Q: How can a small binder cover a site where oily side chains lie among lysines, arginines and exposed backbone? Burying the oily groups is favorable, but polar groups stripped of water need new partners. The target is a bacterial PqqD family protein.

Target sequence: MTESQEKTNLLELTPTRNVQWEFDENQLVVLLIPKFKNRFTVKYFEPLLAKKHFRLKLDTFGSFVWNQADGNATVMAIGDKMKTHFGDSVEPVYERVGKFIHMLQREKFITLNHPK

Starting 68-residue minibinder: KKKKKKKKFLRKLIKLLEKEYKQLIRMMRRILDGNDGDDIFYPFKIYIEFDNELSTIKNFFKFLLSLL

The predicted pose of the binder on its target:
Amino acid sequence: MTESQEKTNLLELTPTRNVQWEFDENQLVVLLIPKFKNRFTVKYFEPLLAKKHFRLKLDTFGSFVWNQADGNATVMAIGDKMKTHFGDSVEPVYERVGKFIHMLQREKFITLNHPK
Amino acid sequence: KKKKKKKKFLRKLIKLLEKEYKQLIRMMRRILDGNDGDDIFYPFKIYIEFDNELSTIKNFFKFLLSLL
């Protein structure tokens, strides 16, 4: 096994939510993404905004993944649960979950850790 | 002397605002590109809720530039 394969073995990692979120009226997840992050822009510009967060709505599949991202389940286990819950409609589940998790990590909406 | 230091700080603040604005725009573009039904990326959609405050941030940028 190569070091790059070890670093990209996403299915073995455990995602943990890293941003605020809430549920909408349909129980779908809404991510609350800060518009400003630097201490100076937060200090001087954020108080002038009516809303300090962008709202990103997840679909049914993404919301299910997010609800499982508590640091206790591997990406593979999340995929297994999705397969059981949604059946064929979520296939190819591991590829789709993997791509979604990779996007969430890239945007820093989650962190990825090794299991205990 | 104090006037020069205030302009230096103001220029720093403008650069920070520009950097964060660009980061927001790039994030939104990456998310929207994922929603376009790319042949490779085929799954879980993310919808950006409408938000007028990008224009508000742009107006902060214009206002700060006017102080220079």

A: It has to match both shape and chemistry. Every structure and binding outcome here is computed, not measured.

Q: Binder Y42 hydrogen-bonds through its backbone to target R96, F44 fills a pocket including target F61, V65, M82 and F100, and I46 touches target L58, F100 and M103. After Y42->E, F44->M and I46->L, is binding more or less avid?

A: Apparently neither; predicted binding looks unchanged, so the starting design stays. The backbone bond survives, and the hydrophobic replacements cover much the same surface, probably enough to compensate.

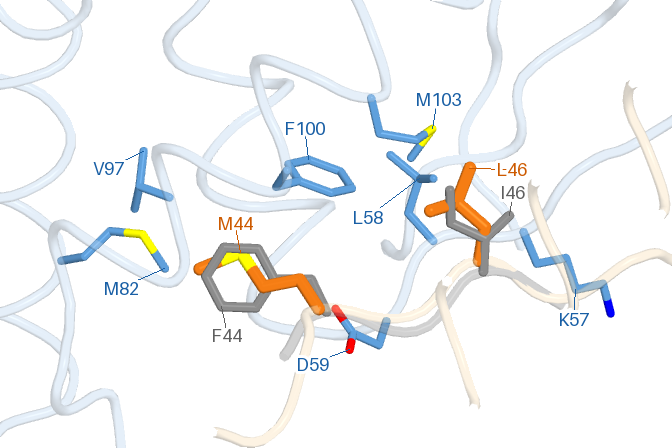
F44->M and I46->L near target L58, M82 and F100, with old side chains gray, new ones orange and target residues blue. Each close-up shows one of several predicted models, with close polar atoms joined by dashes; the discussion ignores those that don't recur across predictions.

Q: Binder R30 and D51 form salt bridges with target E107 and K35. Do R30->N and D51->I push affinity up or down?

A: Down, in the prediction. N30 still hydrogen-bonds to target E107, but I51 has no stable contact. Losing the two charge pairs may be the cost.

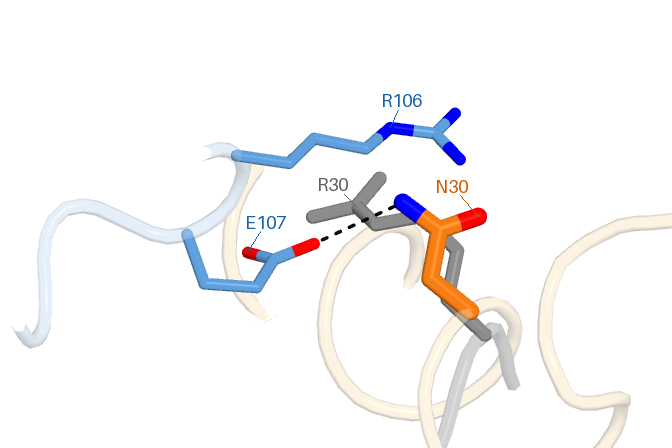
R30->N beside target R106 and E107.

Q: Binder L16 rests on target N38 and F40, and F44 occupies its pocket. Does the L16->Q, F44->T variant bind more tightly or more loosely than the best design so far?

A: More loosely, as modelled. Q16 trades target F40 for T41. T44 hydrogen-bonds to target D59 and G62, which probably cannot repay leaving much of the oily pocket empty.

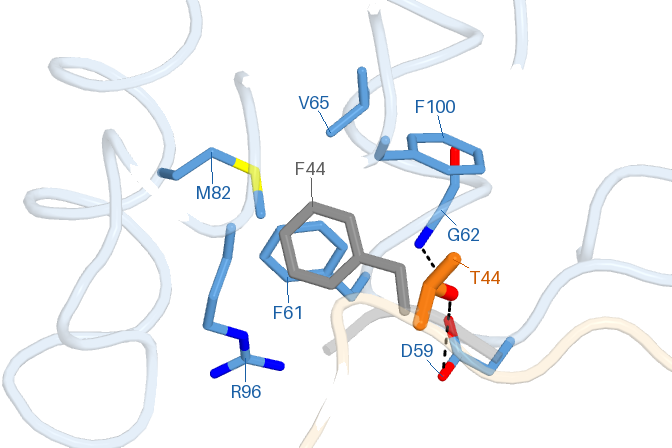
F44->T among target D59, F61, G62 and F100.

Q: Binder L17 lies against target F36 and F45. After L17->R, with R30->K at the salt bridge and F44->M in the pocket, is binding more or less avid?

A: Far less avid, by prediction. No reliable pose emerges, so contacts cannot explain it. Methionine is tolerated at 44 in the first variant, making the charge at 17 a suspect.

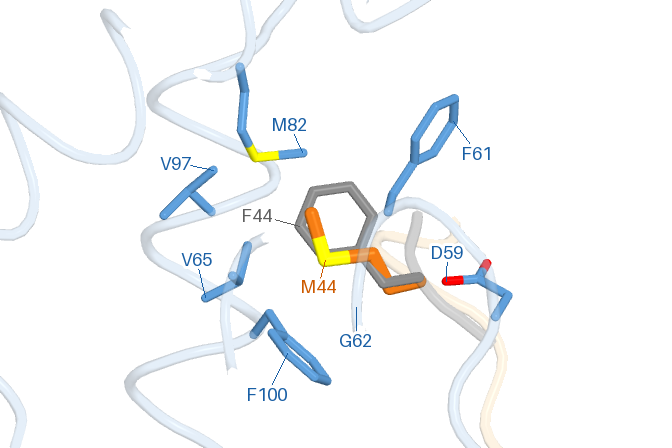
F44->M with target F61, V65, M82 and F100.

Q: Binder R30 also sits near the like-charged target R106, while F60 touches target F45, L48 and L49. Which way do R30->E and F60->W push affinity?

A: Neither direction, the predictions suggest, so neither is kept. E30 pairs with target R106, binder R26 takes over target E107, and W60 adds target F36. These look like even trades.

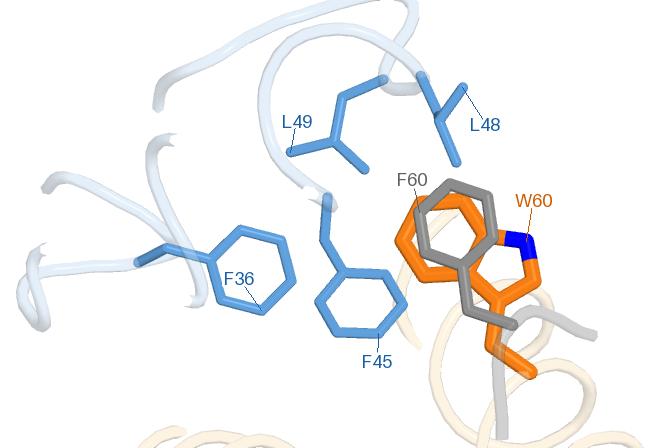
F60->W against target F36, F45, L48 and L49.

Q: Binder L13 touches target F40, Y44 and F45, R30 pairs with target E107, and I31 meets target L56. Is the L13->D, R30->H, I31->M variant tighter or looser?

A: Looser, as computed. D13 bridges to target R39 but keeps only F40 of that aromatic patch, while H30 and M31 make no lasting contact. Lost packing probably outweighs the new bridge.

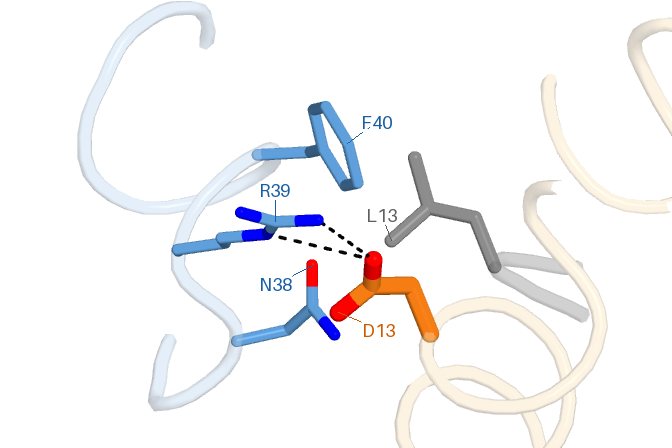
L13->D near target R39 and F40, with the old binder laid onto the new pose.

Q: Binder F9 touches target F40 and Y44, and M28 touches target F54. After F9->W, M28->K and the pocket mutation F44->L, is binding more or less avid?

A: Less avid, the model suggests. W9 keeps both partners, but K28 disengages and L44 reaches only target F100 and M103. An underfilled pocket likely contributes.

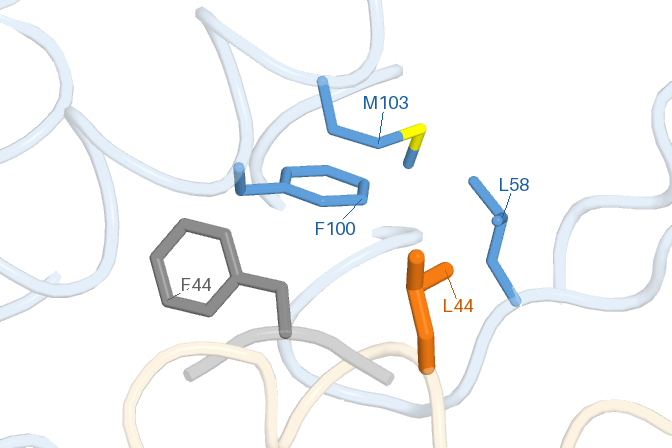
F44->L near target L58, F100 and M103, with the old binder laid onto the new pose.

Q: Binder G34, in the first helix, has no steady partner, and loop residue P43 grazes target R96. Do G34->H and P43->A move affinity up or down?

A: Up, by prediction, making this the best design so far. H34 lies against target F100 and M103, binder I31 also reaches that methionine, and A43 only brushes target D59. The added packing may explain the gain, though removing proline could also ease the loop.

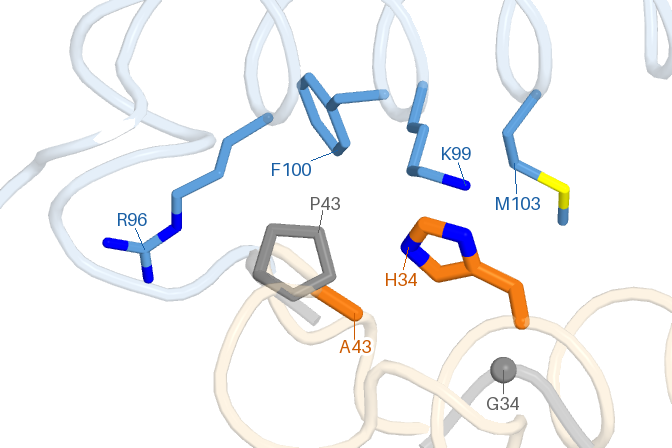
G34->H and P43->A near target R96, K99, F100 and M103.

Q: In that design, Y42 touches target P92 and R96, L24 touches target K35 and F54, and T56 skims target L49. Does adding L24->Y, Y42->G and T56->L tighten or loosen binding?

A: It tightens predicted binding, and all three carry forward. Y24 holds target F54, G42 keeps the backbone bond, and binder L56 has no regular contact. Binder F41 now rests on target P92 and R96, perhaps because glycine lets the loop settle, but no mutation is isolated.

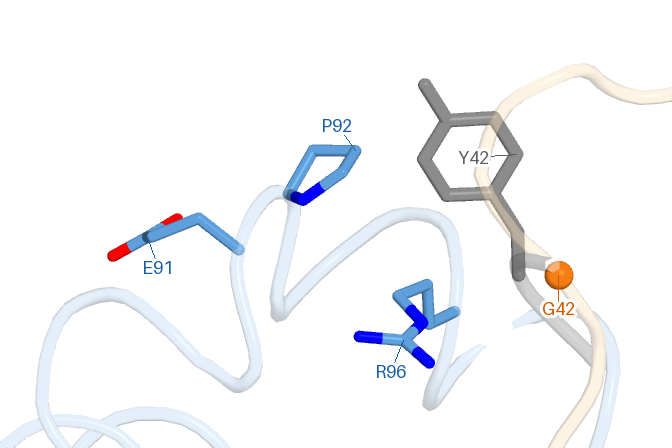
Y42->G beside target E91, P92 and R96.

Q: After F44->P in the pocket and L56->D at that free binder position, is binding more or less avid?

A: Less avid, in the model. D56 touches target L49, but P44 misses target V65, M82, V90 and V97. Proline is probably too short for the pocket.

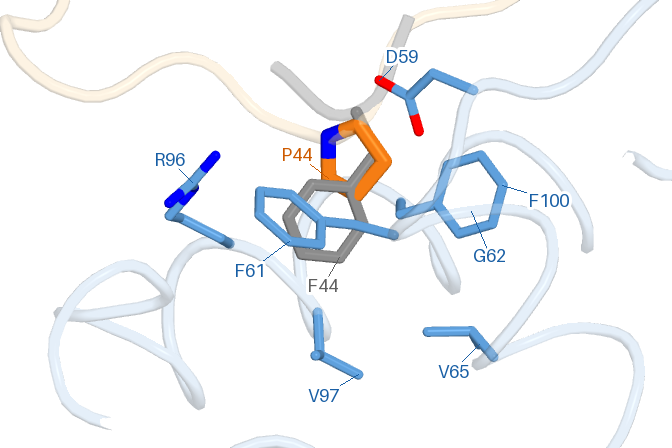
F44->P among target F61, V65, V97 and F100.

Q: Binder K12 and F60 now lack steady partners. Do K12->F and F60->L, with F44->P in the pocket, raise or lower affinity?

A: They lower computed affinity. F12 finds target F40, and L60 finds target F45 and L48, but these contacts apparently cannot offset proline's shallow fit.

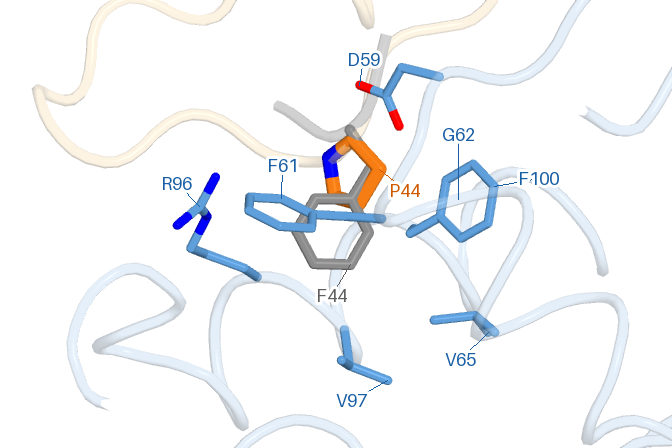
F44->P near target G62, V65, R96 and F100.

Q: Binder M27 touches target F109, K45 pairs backbones with target D59, and I46 contacts target L58, F100 and M103. Does the M27->W, K45->V, I46->L variant hold more tightly or more loosely?

A: Far more loosely, as predicted. W27 gains neighbors, but the strand slips: binder F44 now pairs with target D59, and L46 with target K57. Leucine at 46 is tolerated earlier, so the bulky tryptophan or the valine may drive the shift.

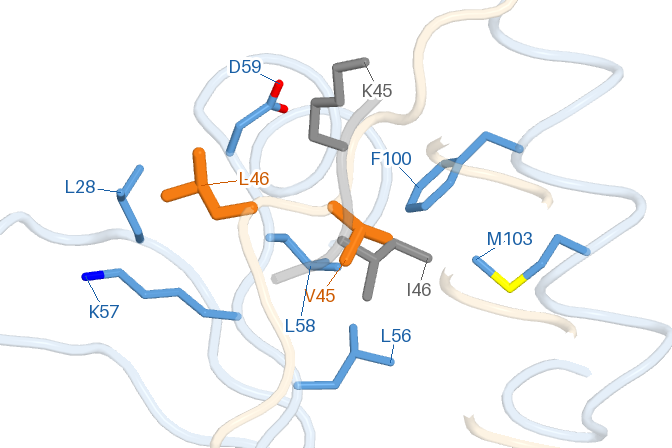
I46->L and K45->V along target L56, K57, L58 and D59.

Q: Binder L16 touches target N38 and F40, L17 touches target F36 and F45, and E20 hydrogen-bonds to target K37, N38 and T41. After L16->G, L17->I and E20->Q, is binding more or less avid?

A: Apparently neither; modelled binding holds level, and the variant is set aside. G16 gives up most contact, but I17 keeps both rings and Q20 bonds to the backbone of target K35, which may suffice.

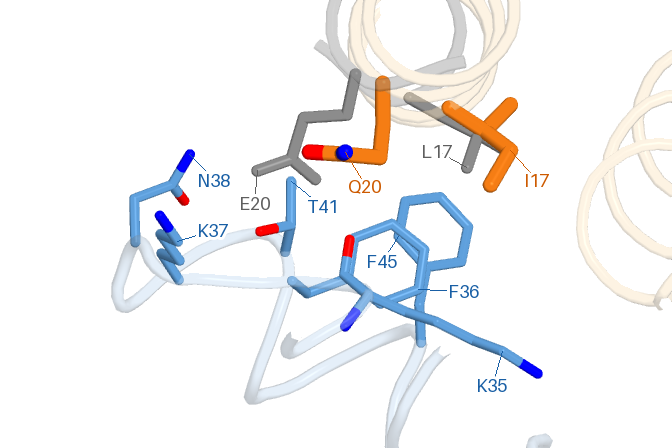
E20->Q and L17->I near target K35, F36, T41 and F45.

Q: Binder M28 currently has no stable contact. Does M28->F, with the pocket mutation F44->P, push affinity up or down?

A: Down, according to the predictions. F28 reaches target F54, but P44 again leaves the pocket's depths vacant, the likely common weakness of the variants carrying it.

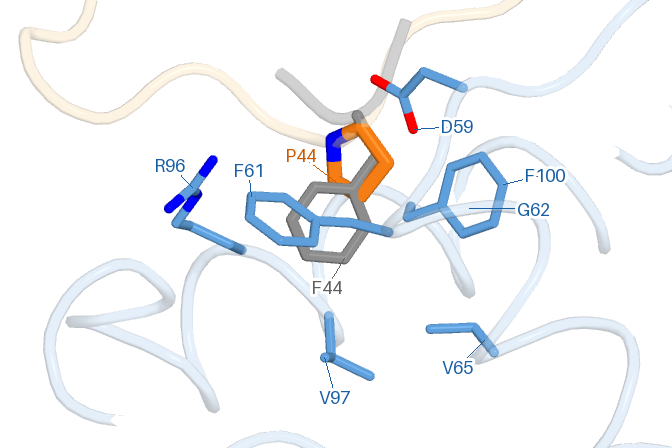
F44->P with target D59, F61, V65 and V97.

Q: Binder L17 sits on target F36 and F45, E49 bridges to target R55, and E53 bridges to target K35 and bonds to the backbone of target A50 and K51. Is the L17->R, E49->S, E53->P variant tighter or looser?

A: Much looser, as computed. R17 still touches both rings, S49 keeps its backbone pairing without the bridge, and P53 disengages. Lost polar bonds, a charge on an oily patch and a proline in the second helix could all contribute.

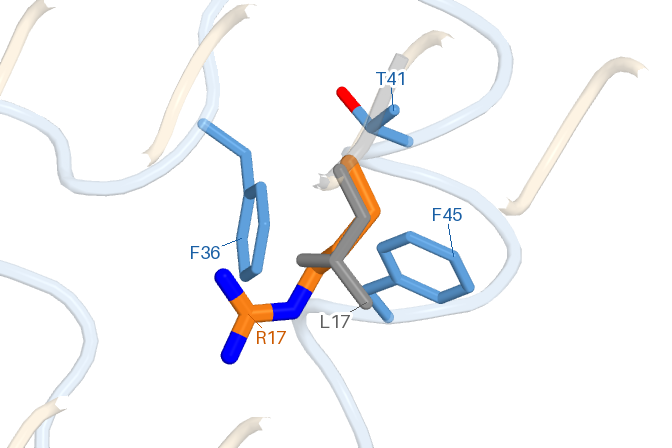
L17->R against target F36, T41 and F45.

Q: On the binder's strand, I46 and I48 cover target L58 and L56 respectively. After I46->M and I48->R, with E53->F replacing that bridging glutamate, is binding more or less avid?

A: Less avid in the prediction, and the pose moves. M46 shifts to target L56, R48 finds no partner, and F53 meets target K35, F36 and F54. Exchanging oily and charged character probably suits neither 48 nor 53.

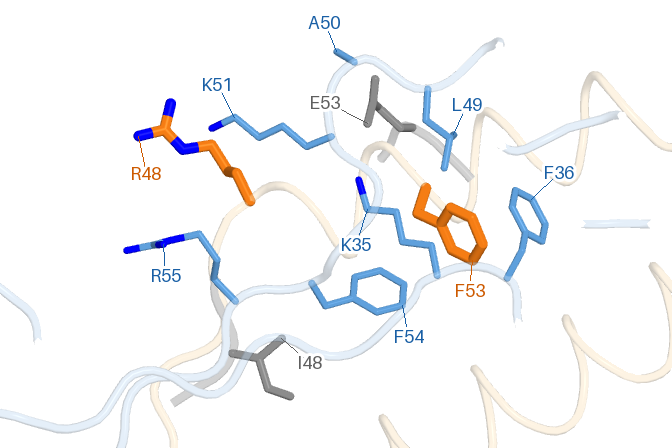
E53->F and I48->R near target K35, F36, F54 and R55.

Q: Binder A43 brushes target D59, I48 covers target L56, and E49 pairs with target R55. Where do A43->T, I48->N and E49->K send affinity?

A: Down, as modelled, again with a shifted pose. T43 hydrogen-bonds to target D59 and N48 meets target F54, but K49 loses both backbone pairing and salt bridge, plausibly repelled by target R55.

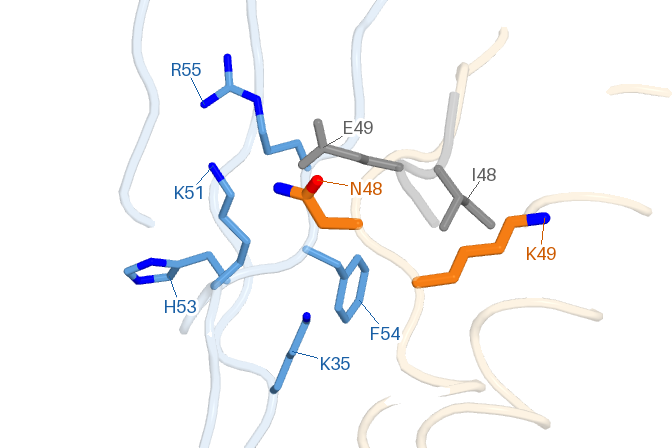
I48->N and E49->K near target K35, F54 and R55, with the old binder laid onto the new pose.

Q: Binder Y24 rests on target F54, and L64 has no lasting contact. Does the Y24->R, L64->S variant bind more tightly or more loosely?

A: Neither; it is expected to bind about as well, and is not kept. S64 stays free. R24 retains target F54 and bonds to the backbone of target P34 and K35, perhaps offset by repulsion from target K37.

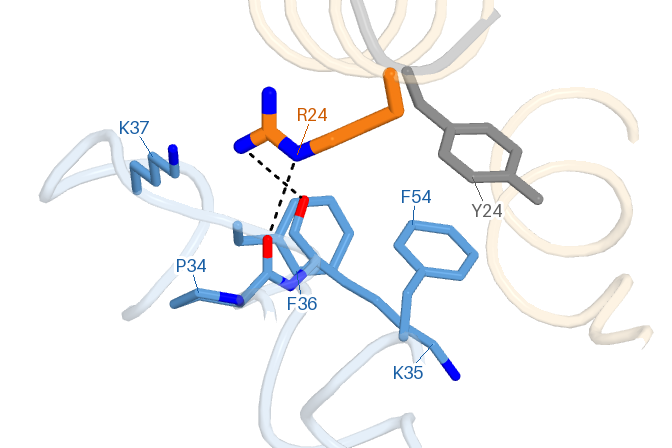
Y24->R beside target P34, K35, K37 and F54.

Q: Which design is best overall?

A: The one carrying L24->Y, G34->H, Y42->G, P43->A and T56->L. It is predicted to bind far better than the start, with a confidently modelled interface.

Its sequence: KKKKKKKKFLRKLIKLLEKEYKQYIRMMRRILDHNDGDDIFGAFKIYIEFDNELSLIKNFFKFLLSLL

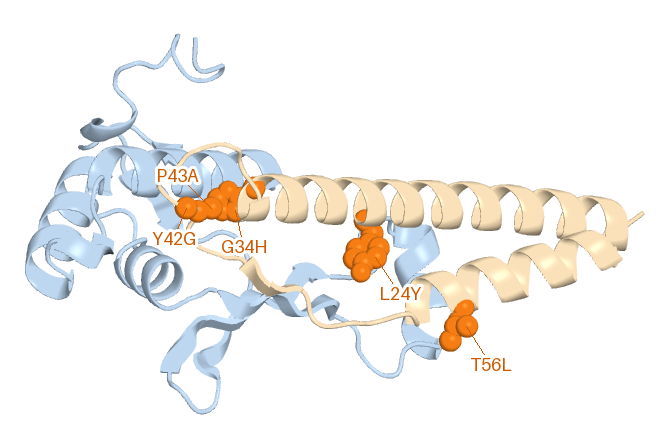
The final complex, with the target pale blue, the binder pale orange and side chains that differ from the start as orange spheres.

Q: What does this target want from a binder?

A: The predictions favor a large hydrophobic side chain at binder position 44, phenylalanine or perhaps methionine, reaching target V65, M82 and V97. Beside it, they favor backbone pairing with target R55, K57 and D59, with oily residues at binder 46 and 48. Hydrophobic residues at binder 13 and 17 suit the aromatic patch, while acids at 49, 51 and 53 complement target R55 and K35. The gains come with H34 covering target F100 and M103, and with small loop residues at 42 and 43, though grouped mutations leave individual credit uncertain.

The predictions disfavor proline, threonine or leucine at binder 44, charges at 13, 17 or 48, removal of those acids, and changes that shift the strand. Extra contacts at the edges do not appear to make up for a poorly filled pocket.